# Minibinder mutations against a bacterial DICT domain-containing protein

Target sequence: MKNFSIFEYALEFSMNKDVENLGEIASVARQDFERHESFVCHTTTASVEYACLMIENALLLRTNRGGRVFAGFEKFSQLQPIIDRYLRIADVSESVYLFGQDDWQPPRHPNIRLINLKSDFKLSREWFVITQSSSLSCAFLAFDEAGKDSTMPEQIRYWAWKTNNPAAVGGLVNAVEGVIDWTLAA

Starting binder sequence: NNLDAFDDLPAEFIKKLLSGKLTDEEKFEEVKKALPGQSEKAIRAFLKFMSTHGSSFLKIFEKN

Modelled complex:
Amino acid sequence: MKNFSIFEYALEFSMNKDVENLGEIASVARQDFERHESFVCHTTTASVEYACLMIENALLLRTNRGGRVFAGFEKFSQLQPIIDRYLRIADVSESVYLFGQDDWQPPRHPNIRLINLKSDFKLSREWFVITQSSSLSCAFLAFDEAGKDSTMPEQIRYWAWKTNNPAAVGGLVNAVEGVIDWTLAA
Amino acid sequence: NNLDAFDDLPAEFIKKLLSGKLTDEEKFEEVKKALPGQSEKAIRAFLKFMSTHGSSFLKIFEKN
């Protein structure tokens, strides 16, 4: 499991599907989400945070009854500034799985389950929000490239991938369910 | 509560387990030979994981 990457897993879908390459962009906008079912880009930290917020707000604005949410962070302490939002998402969702290194414990919620990641897991360096319900199928993934290869002044450090394709989202859900089962086995 | 002890198994060994050529008991004995320090409970949990997810996760072992 230490060698599993959700971002690499998602790139296999992009080889077989219409995925728009937006190139290096300083900002992912709402229009990019609306115009493209699937896209890949290189972008900034602020842009990754905004993309995650758009999905999180969509969950809050819709009935996510029967909906499942899978969200990955490097460390659970990164949830601290946004935890009230995730508690509200959990109120309207069937289940919320939070993945991260166990450096901080969020408040308990009956619909939230914490999935502890080891620091040597590739997945612990990847950010994601994946949701699957009758009204919304969406995934946004980001991989930290450590900023080494960016030619832009805005510290382009993330490869980002987005899809609303239900089959692709279903494949990502199956993959993170495998991570859950591995982590919680026996 | 995890399967991390099995992370370093060789890719060819995993392909053998997924081949369909082994019975459940033969799979258990092969894993026990490969990792003799692992409990029966741990080996059976790993084999259950492989029966459910194994084909989807073969790539995590291909770097071994």
């Amino acid at each position: 499991m230490k060698n599993f990457s959700i971002f690499e897993y998602a790139l296999e879908f992009s080889m077989n599907k219409d995925v728009e390459n937006l190139g290096e962009i300083a900002s992912v906008a709402r229009q990019d989400f609306e115009r493209h079912e699937s896209f890949v880009c290189h972008t900034t930290t602020a842009s990754v945070e905004y993309a995650c917020l758009m999905i999180e707000n969509a969950l809050l604005l819709r009935t996510n009854r029967g909906g499942r949410v899978f969200a990955g962070f490097e460390k659970f302490s990164q949830l601290q500034p946004i935890i009230d939002r995730y508690l509200r998402i959990a109120d309207v969702s069937e289940s919320v799985y939070l993945f991260g290194q166990d450096d901080w414990q969020p408040p308990r919620h009956p619909n939230i389950r914490l999935i502890n990641l080891k620091s040597d897991f590739k997945l612990s360096r990847e950010w994601f929000v994946i949701t699957q319900s009758s009204s919304l199928s969406c995934a946004f993934l980001a991989f930290d490239e450590a900023g080494k290869d960016s030619t832009m002044p805005e510290q382009i450090r993330y490869w980002a991938w987005k899809t609303n394709n239900p089959a692709a989202v279903g494949g990502l859900v199956n993959a993170v369910e495998g991570v859950i089962d591995w982590t919680l086995a026996a | 509560n995890n399967l991390d002890a099995f992370d370093d198994l060789p890719a060819e060994f995993i392909k053998k387990l997924l081949s369909g050529k082994l019975t459940d008991e033969e799979k258990f004995e092969e894993v026990k030979k490969a990792l003799p320090g692992q409990s029966e409970k741990a080996i059976r949990a790993f084999l259950k994981f492989m029966s459910t997810h194994g084909s989807s996760f073969l790539k995590i072992f291909e770097k071994n």

The site combines the target's N-terminal region, including Met1, Lys2, Phe4 and Glu12, with its C-terminal helix and tail, including Gly178, Asp181, Trp182 and Ala185. Target Lys118 contributes from a loop. The 64-residue binder meets this surface with helices 1, 4 and 5.

All structures here are computed, and every ranking reflects a prediction about the interface rather than a measurement. Each step mutates the incumbent, the best design so far.

## 1. p.Phe6Leu + p.Asp8Asn

This pair of helix 1 mutations ranks far lower than the start. Binder Phe6 grazes target Trp182, and binder Asp8 forms a salt bridge with target Lys2. The variant gives up both ring and charge and cannot be placed reliably, so either loss could be responsible.

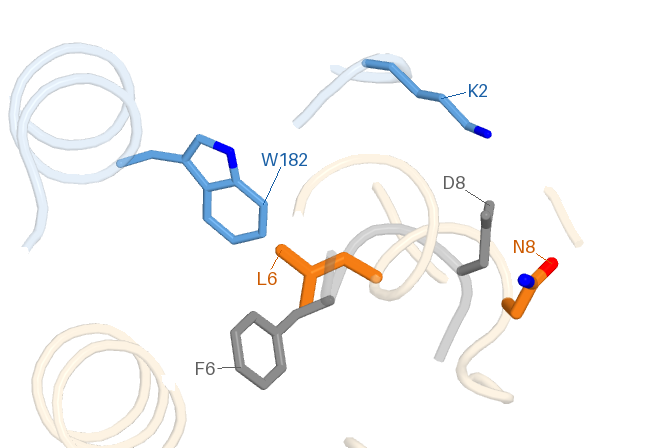
p.Phe6Leu + p.Asp8Asn overlaid on the incumbent's pose near target Lys2 and Trp182, with old side chains gray, new ones orange and target residues blue. Dashes in these pictures mark polar contacts in a single prediction; a bond that most other predictions lack is treated as absent in the text.

## 2. p.Phe46Leu

Leucine at position 46 in helix 4 ranks far lower. The original phenylalanine only brushes target Trp182, yet without it no dependable pose emerges. So slight a contact hardly explains the drop; the ring may also support the binder's own fold.

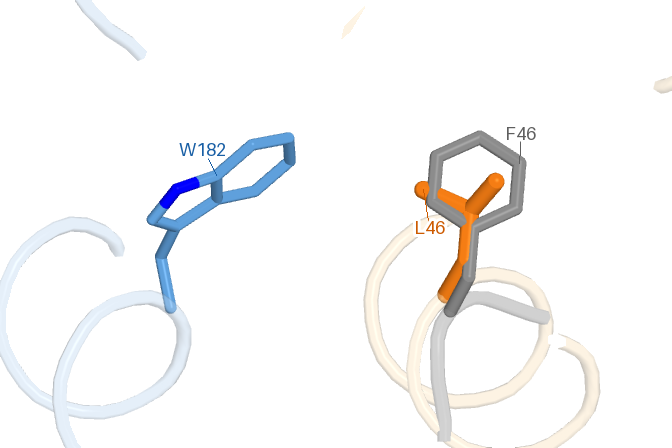
p.Phe46Leu overlaid on the incumbent's pose beside target Trp182.

## 3. p.Asp4Trp + p.Phe49Leu

With these two mutations, the design ranks much lower. Binder Asp4 in helix 1 pairs with target Lys118 and hydrogen-bonds to target Trp182, while binder Phe49 in helix 4 rests against target Gly178 and Trp182. The variant's placement is uncertain, and the two effects cannot be separated.

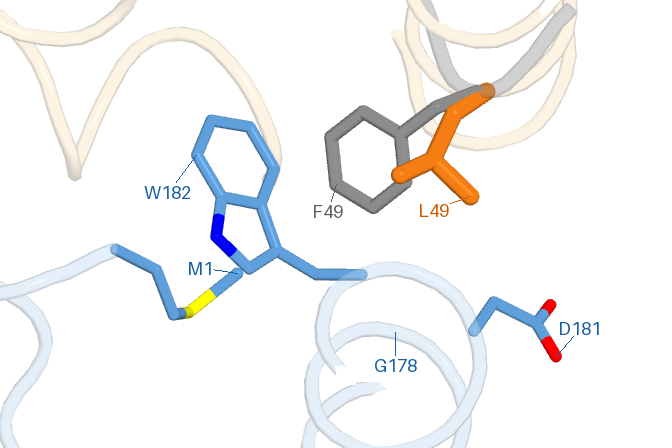
p.Phe49Leu overlaid on the incumbent's pose near target Met1, Gly178, Asp181 and Trp182.

## 4. p.Phe49Tyr

Adding a hydroxyl to binder Phe49 sends the design far down the ranking. No trustworthy pose remains to inspect, but the surface at target Gly178 and Trp182 may offer the polar group neither room nor a partner.

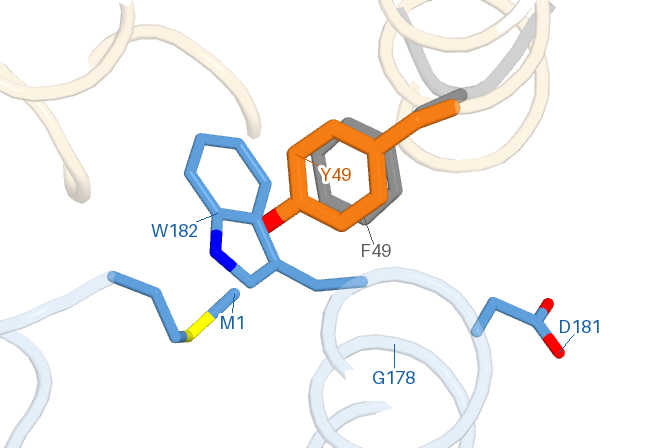
p.Phe49Tyr overlaid on the incumbent's pose near target Met1, Gly178, Asp181 and Trp182.

## 5. p.Leu3Lys

Lysine at position 3 in helix 1 ranks lower. The leucine lies against target Trp182 and Ala185 and shares a backbone hydrogen bond with the former. Lysine still touches that tryptophan and bonds to the backbone of target Trp182, Thr183 and Ala185.

Nearby, binder Phe6 gains contact with target Trp182, but binder Asp4 and Asp7 lose theirs, and binder Asn2 leaves target Thr183. These losses may outweigh the new bonds.

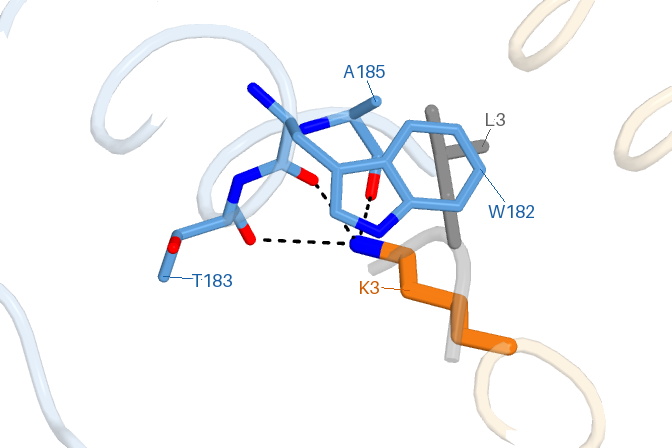
p.Leu3Lys with target Trp182, Thr183 and Ala185.

## 6. p.Asp4Glu

Lengthening binder Asp4 to glutamate ranks far lower. The salt bridge to target Lys118 becomes a simple packing contact, and the hydrogen bond to target Trp182 disappears. Since the charge is unchanged, the carboxylate's exact reach appears to matter.

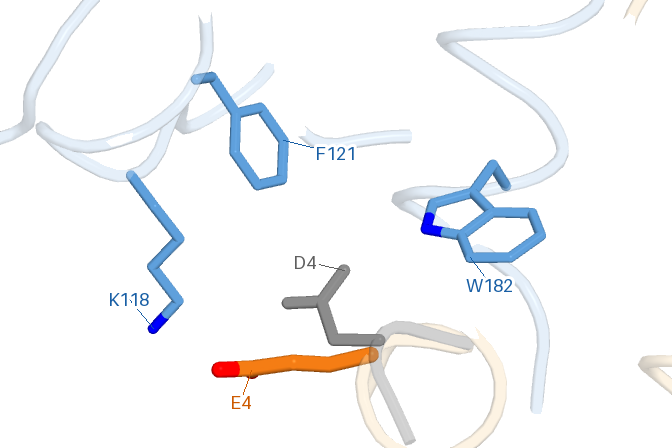
p.Asp4Glu with target Lys118, Phe121 and Trp182.

## 7. p.Leu3Ile

Exchanging binder Leu3 for its isomer gives a much lower rank. The leucine contacts target Trp182 and Ala185, whereas the variant has no reliable docking position. Branching closer to the main chain may disturb the backbone hydrogen bond to target Trp182.

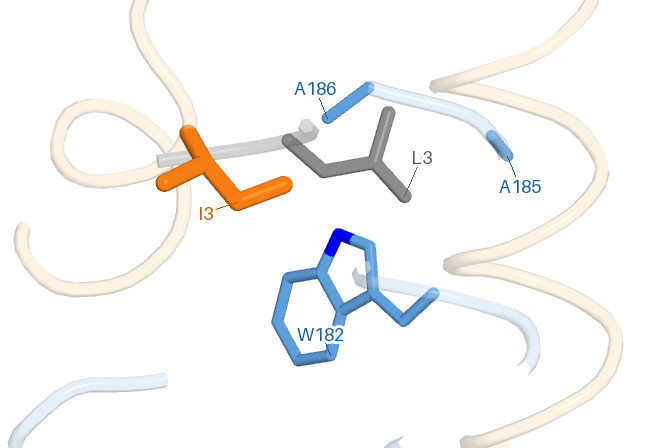
p.Leu3Ile with target Trp182, Ala185 and Ala186.

## 8. p.Asn2Tyr

The design ranks lower with tyrosine at position 2 in helix 1. Asparagine touches target Thr183 and makes a backbone hydrogen bond with target Ala185; tyrosine instead leans on target Ala186. Binder Asn1 gains bonds to the target backbone, but target Trp182 loses its backbone bond with binder Leu3 and its contact with binder Phe61, apparently a poor trade.

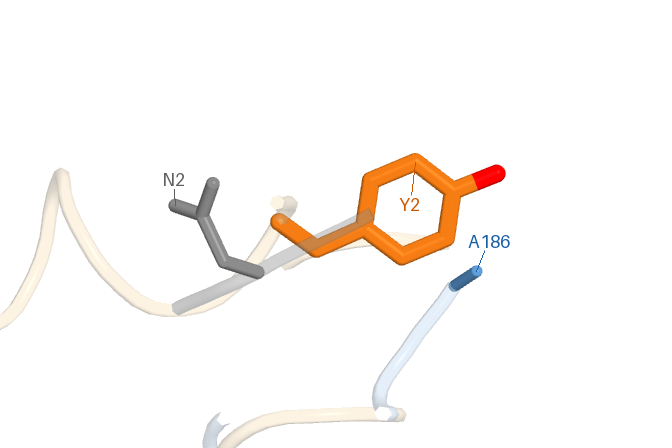
p.Asn2Tyr beside target Ala186, with the old binder overlaid on the new pose.

## 9. p.Phe46Tyr + p.Lys63Leu

Together these mutations rank far lower, leaving the start as the incumbent. One adds a hydroxyl to a ring that skims target Trp182; the other removes a positive charge in helix 5 near target Lys122. Less repulsion should help in principle, but the pose is unreliable and neither effect is isolated.

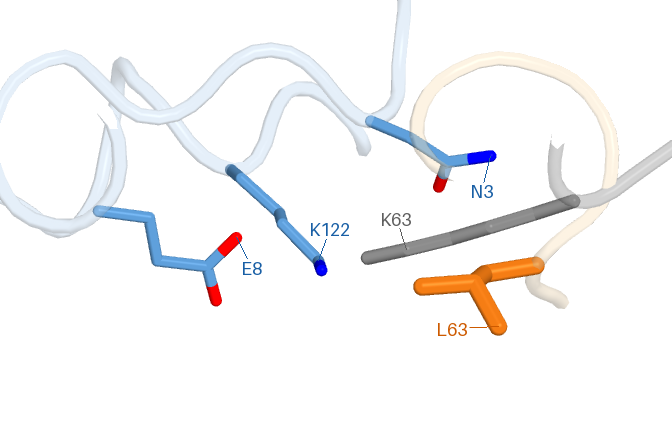
p.Lys63Leu with target Asn3, Glu8 and Lys122.

## 10. p.His53Leu

Leucine at position 53 in helix 4 ranks higher, and this variant becomes the incumbent. Histidine sits against target Gly178 and Asp181, hydrogen-bonding to the latter. In a shifted pose, leucine settles among target Phe4, Tyr9 and Ala175, a hydrophobic patch that plausibly suits it.

Binder Phe6 now rests on target Trp182, and binder Lys41 bonds to the backbone of target Leu184. Binder Leu3 loses its backbone bond and moves from target Ala185 to Ala186.

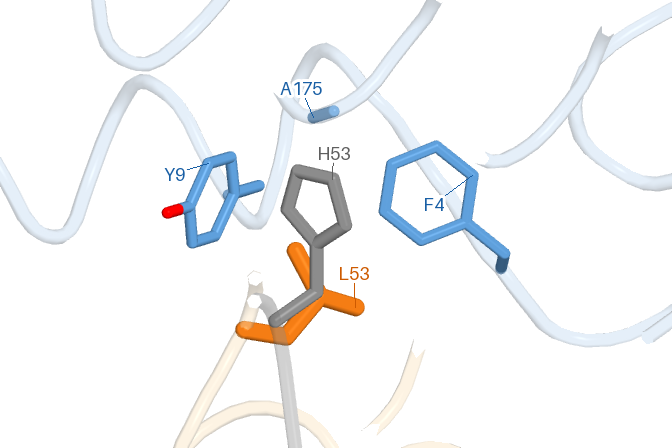
p.His53Leu with target Phe4, Tyr9 and Ala175, the old binder overlaid on the new pose.

## 11. p.Phe46Leu + p.Lys63Gln

This combination ranks far below the new incumbent. Binder Phe46 spans target Met1 and Trp182, but leucine reaches only the tryptophan. Binder Phe57 also leaves target Met1, and binder Lys41 loses its bond. Binder Gln63 replaces a like-charge encounter with hydrogen bonds to target Glu8 and Lys122. Given step 2, the missing ring is the likelier cause, though it is not isolated here.

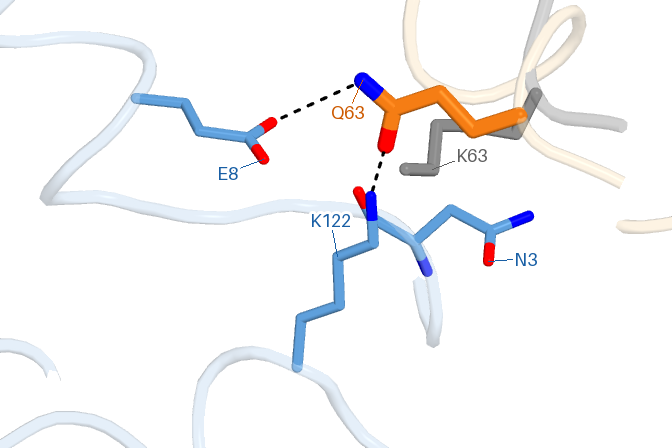
p.Lys63Gln with target Asn3, Glu8 and Lys122.

## 12. p.Phe49Trp

Enlarging binder Phe49 to tryptophan lowers the rank. In the incumbent, phenylalanine nestles among target Met1, Phe4, Ala175, Gly178 and Val179. Tryptophan keeps most of this but exchanges packing against target Ala175 for a hydrogen bond to its backbone. The pocket seems to prefer the smaller, wholly nonpolar ring.

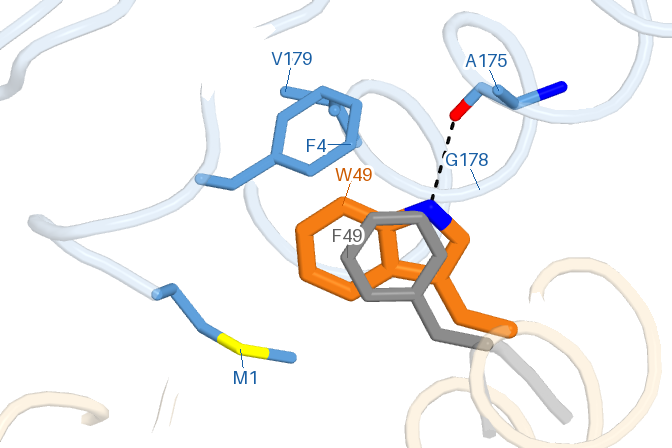
p.Phe49Trp with target Met1, Phe4, Ala175, Gly178 and Val179.

## 13. p.Leu3Lys

On the Leu53 background, lysine at position 3 ranks higher and is carried forward. Leucine here only touches target Trp182 and Ala186. Lysine keeps the tryptophan contact and adds hydrogen bonds to the backbone of target Trp182, Thr183 and Ala185, where exposed carbonyls at a helix end would suit a positive charge. Binder Ser39 gains a bond to the target backbone as binder Lys41 loses one.

Unlike in step 5, the leucine has no backbone bond to give up and the neighboring contacts survive, which may explain the reversal.

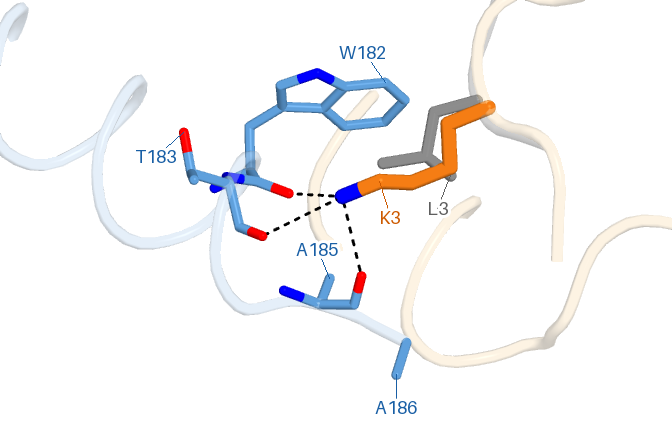
p.Leu3Lys with target Trp182, Thr183, Ala185 and Ala186.

## 14. p.Ala45Trp

Tryptophan at position 45 in helix 4 ranks far lower. Alanine touches only target Trp182, while the indole also reaches target Met1, Gly178 and Asp181. However, binder Lys48 loses its salt bridge to target Asp181, and binder Ser39 its bond to target Ala186. The bulky ring probably crowds the interface.

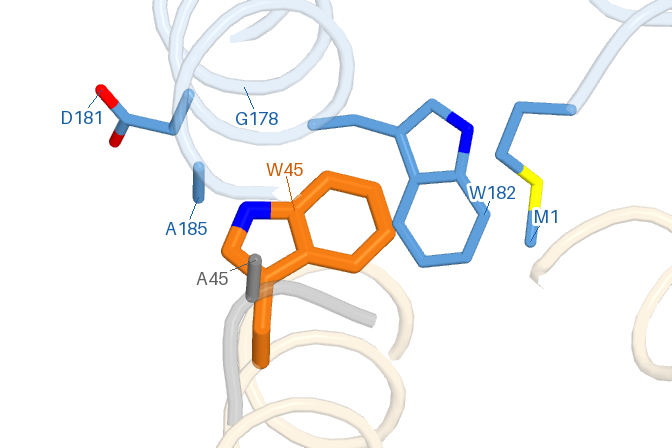
p.Ala45Trp with target Met1, Gly178, Asp181, Trp182 and Ala185.

## 15. p.Ala42Val + p.Ala45Val

Two valines in helix 4 raise the rank, and both join the incumbent. Binder Val42 turns glancing contacts with target Trp182, Ala185 and Ala186 into close packing. Binder Val45 keeps target Trp182 and adds Asp181 and Ala185. Modest extra volume seems to fill gaps, despite the loss of binder Ser39's hydrogen bond, but neither valine can be credited alone.

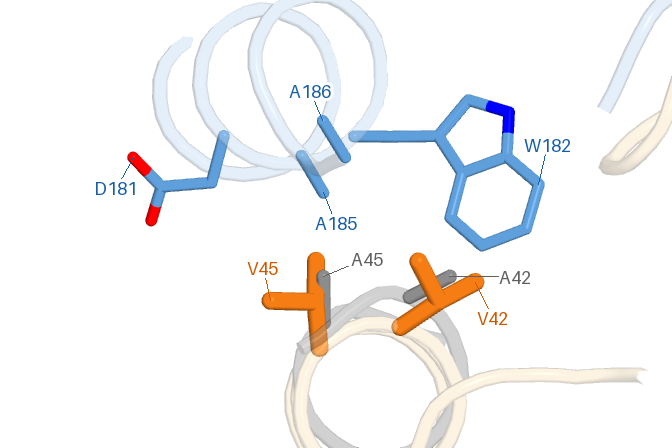
p.Ala42Val + p.Ala45Val with target Asp181, Trp182, Ala185 and Ala186.

## 16. p.Asp4Asn + p.Lys41Val

This pair ranks about level with the incumbent and is not kept. Binder Asn4 hydrogen-bonds to target Lys118 in place of the salt bridge, and position 41 in helix 4 only grazes target Ala186 either way. Alongside step 6, this hints that length matters more than charge at position 4, although the backgrounds differ and the mutations could offset each other.

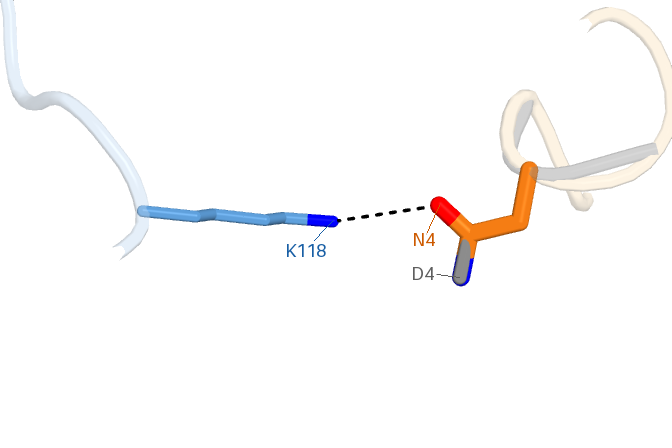
p.Asp4Asn with target Lys118.

## 17. p.Leu53Arg

With arginine at position 53, the design ranks far lower. The side chain leaves target Phe4, Tyr9 and Ala175 to form salt bridges with target Glu177 and Asp181. The pose shifts, giving binder Phe49 new contacts while both new valines lose some. The charge pairs apparently cannot repay the lost hydrophobic packing.

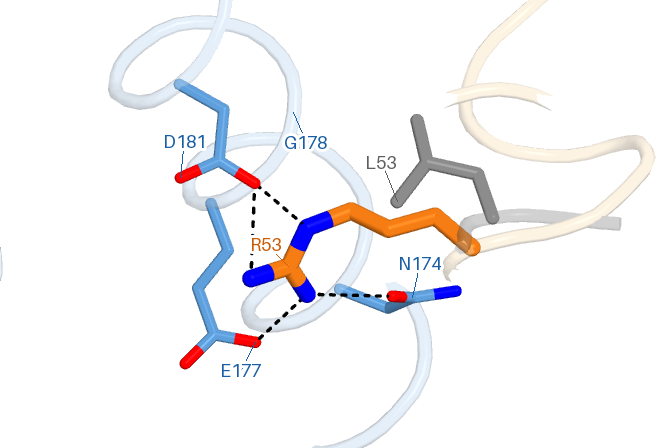
p.Leu53Arg with target Asn174, Glu177, Gly178 and Asp181, the old binder overlaid on the new pose.

## Final design and what the predictions favor

The best design comes from step 15 and carries p.Leu3Lys + p.Ala42Val + p.Ala45Val + p.His53Leu. It ranks far higher than the start, with a confidently predicted interface.

Final binder sequence: NNKDAFDDLPAEFIKKLLSGKLTDEEKFEEVKKALPGQSEKVIRVFLKFMSTLGSSFLKIFEKN

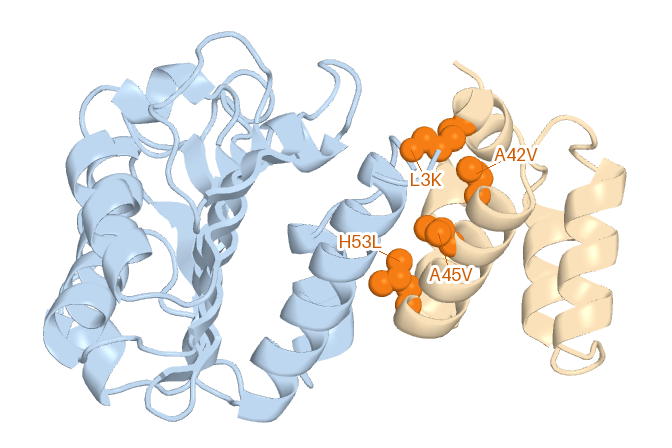
The final complex, with the target pale blue, the binder pale orange and side chains that differ from the start as orange spheres.

The predictions favor a closely fitted hydrophobic face on binder helix 4. Binder Leu53 covers target Phe4, Tyr9 and Ala175; binder Phe49 sits between the target's N-terminus and last helix; and binder Phe46 spans target Met1 and Trp182. Valines at binder positions 42 and 45, as a pair, fill in around that tryptophan.

Polar contacts border this face. With Leu53 present, the predictions favor lysine at binder position 3 to cap the target's last helix, and aspartate, or possibly asparagine, at position 4 facing target Lys118. Binder Asp7, Lys59 and Ile60 also engage the target's N-terminal region, though no step varies them.

The predictions disfavor replacing binder Phe46 or Phe49, lengthening Asp4, or placing tryptophan at 45 or a polar side chain at 53. On the starting background, they also disfavor tyrosine at 2 and isoleucine at 3.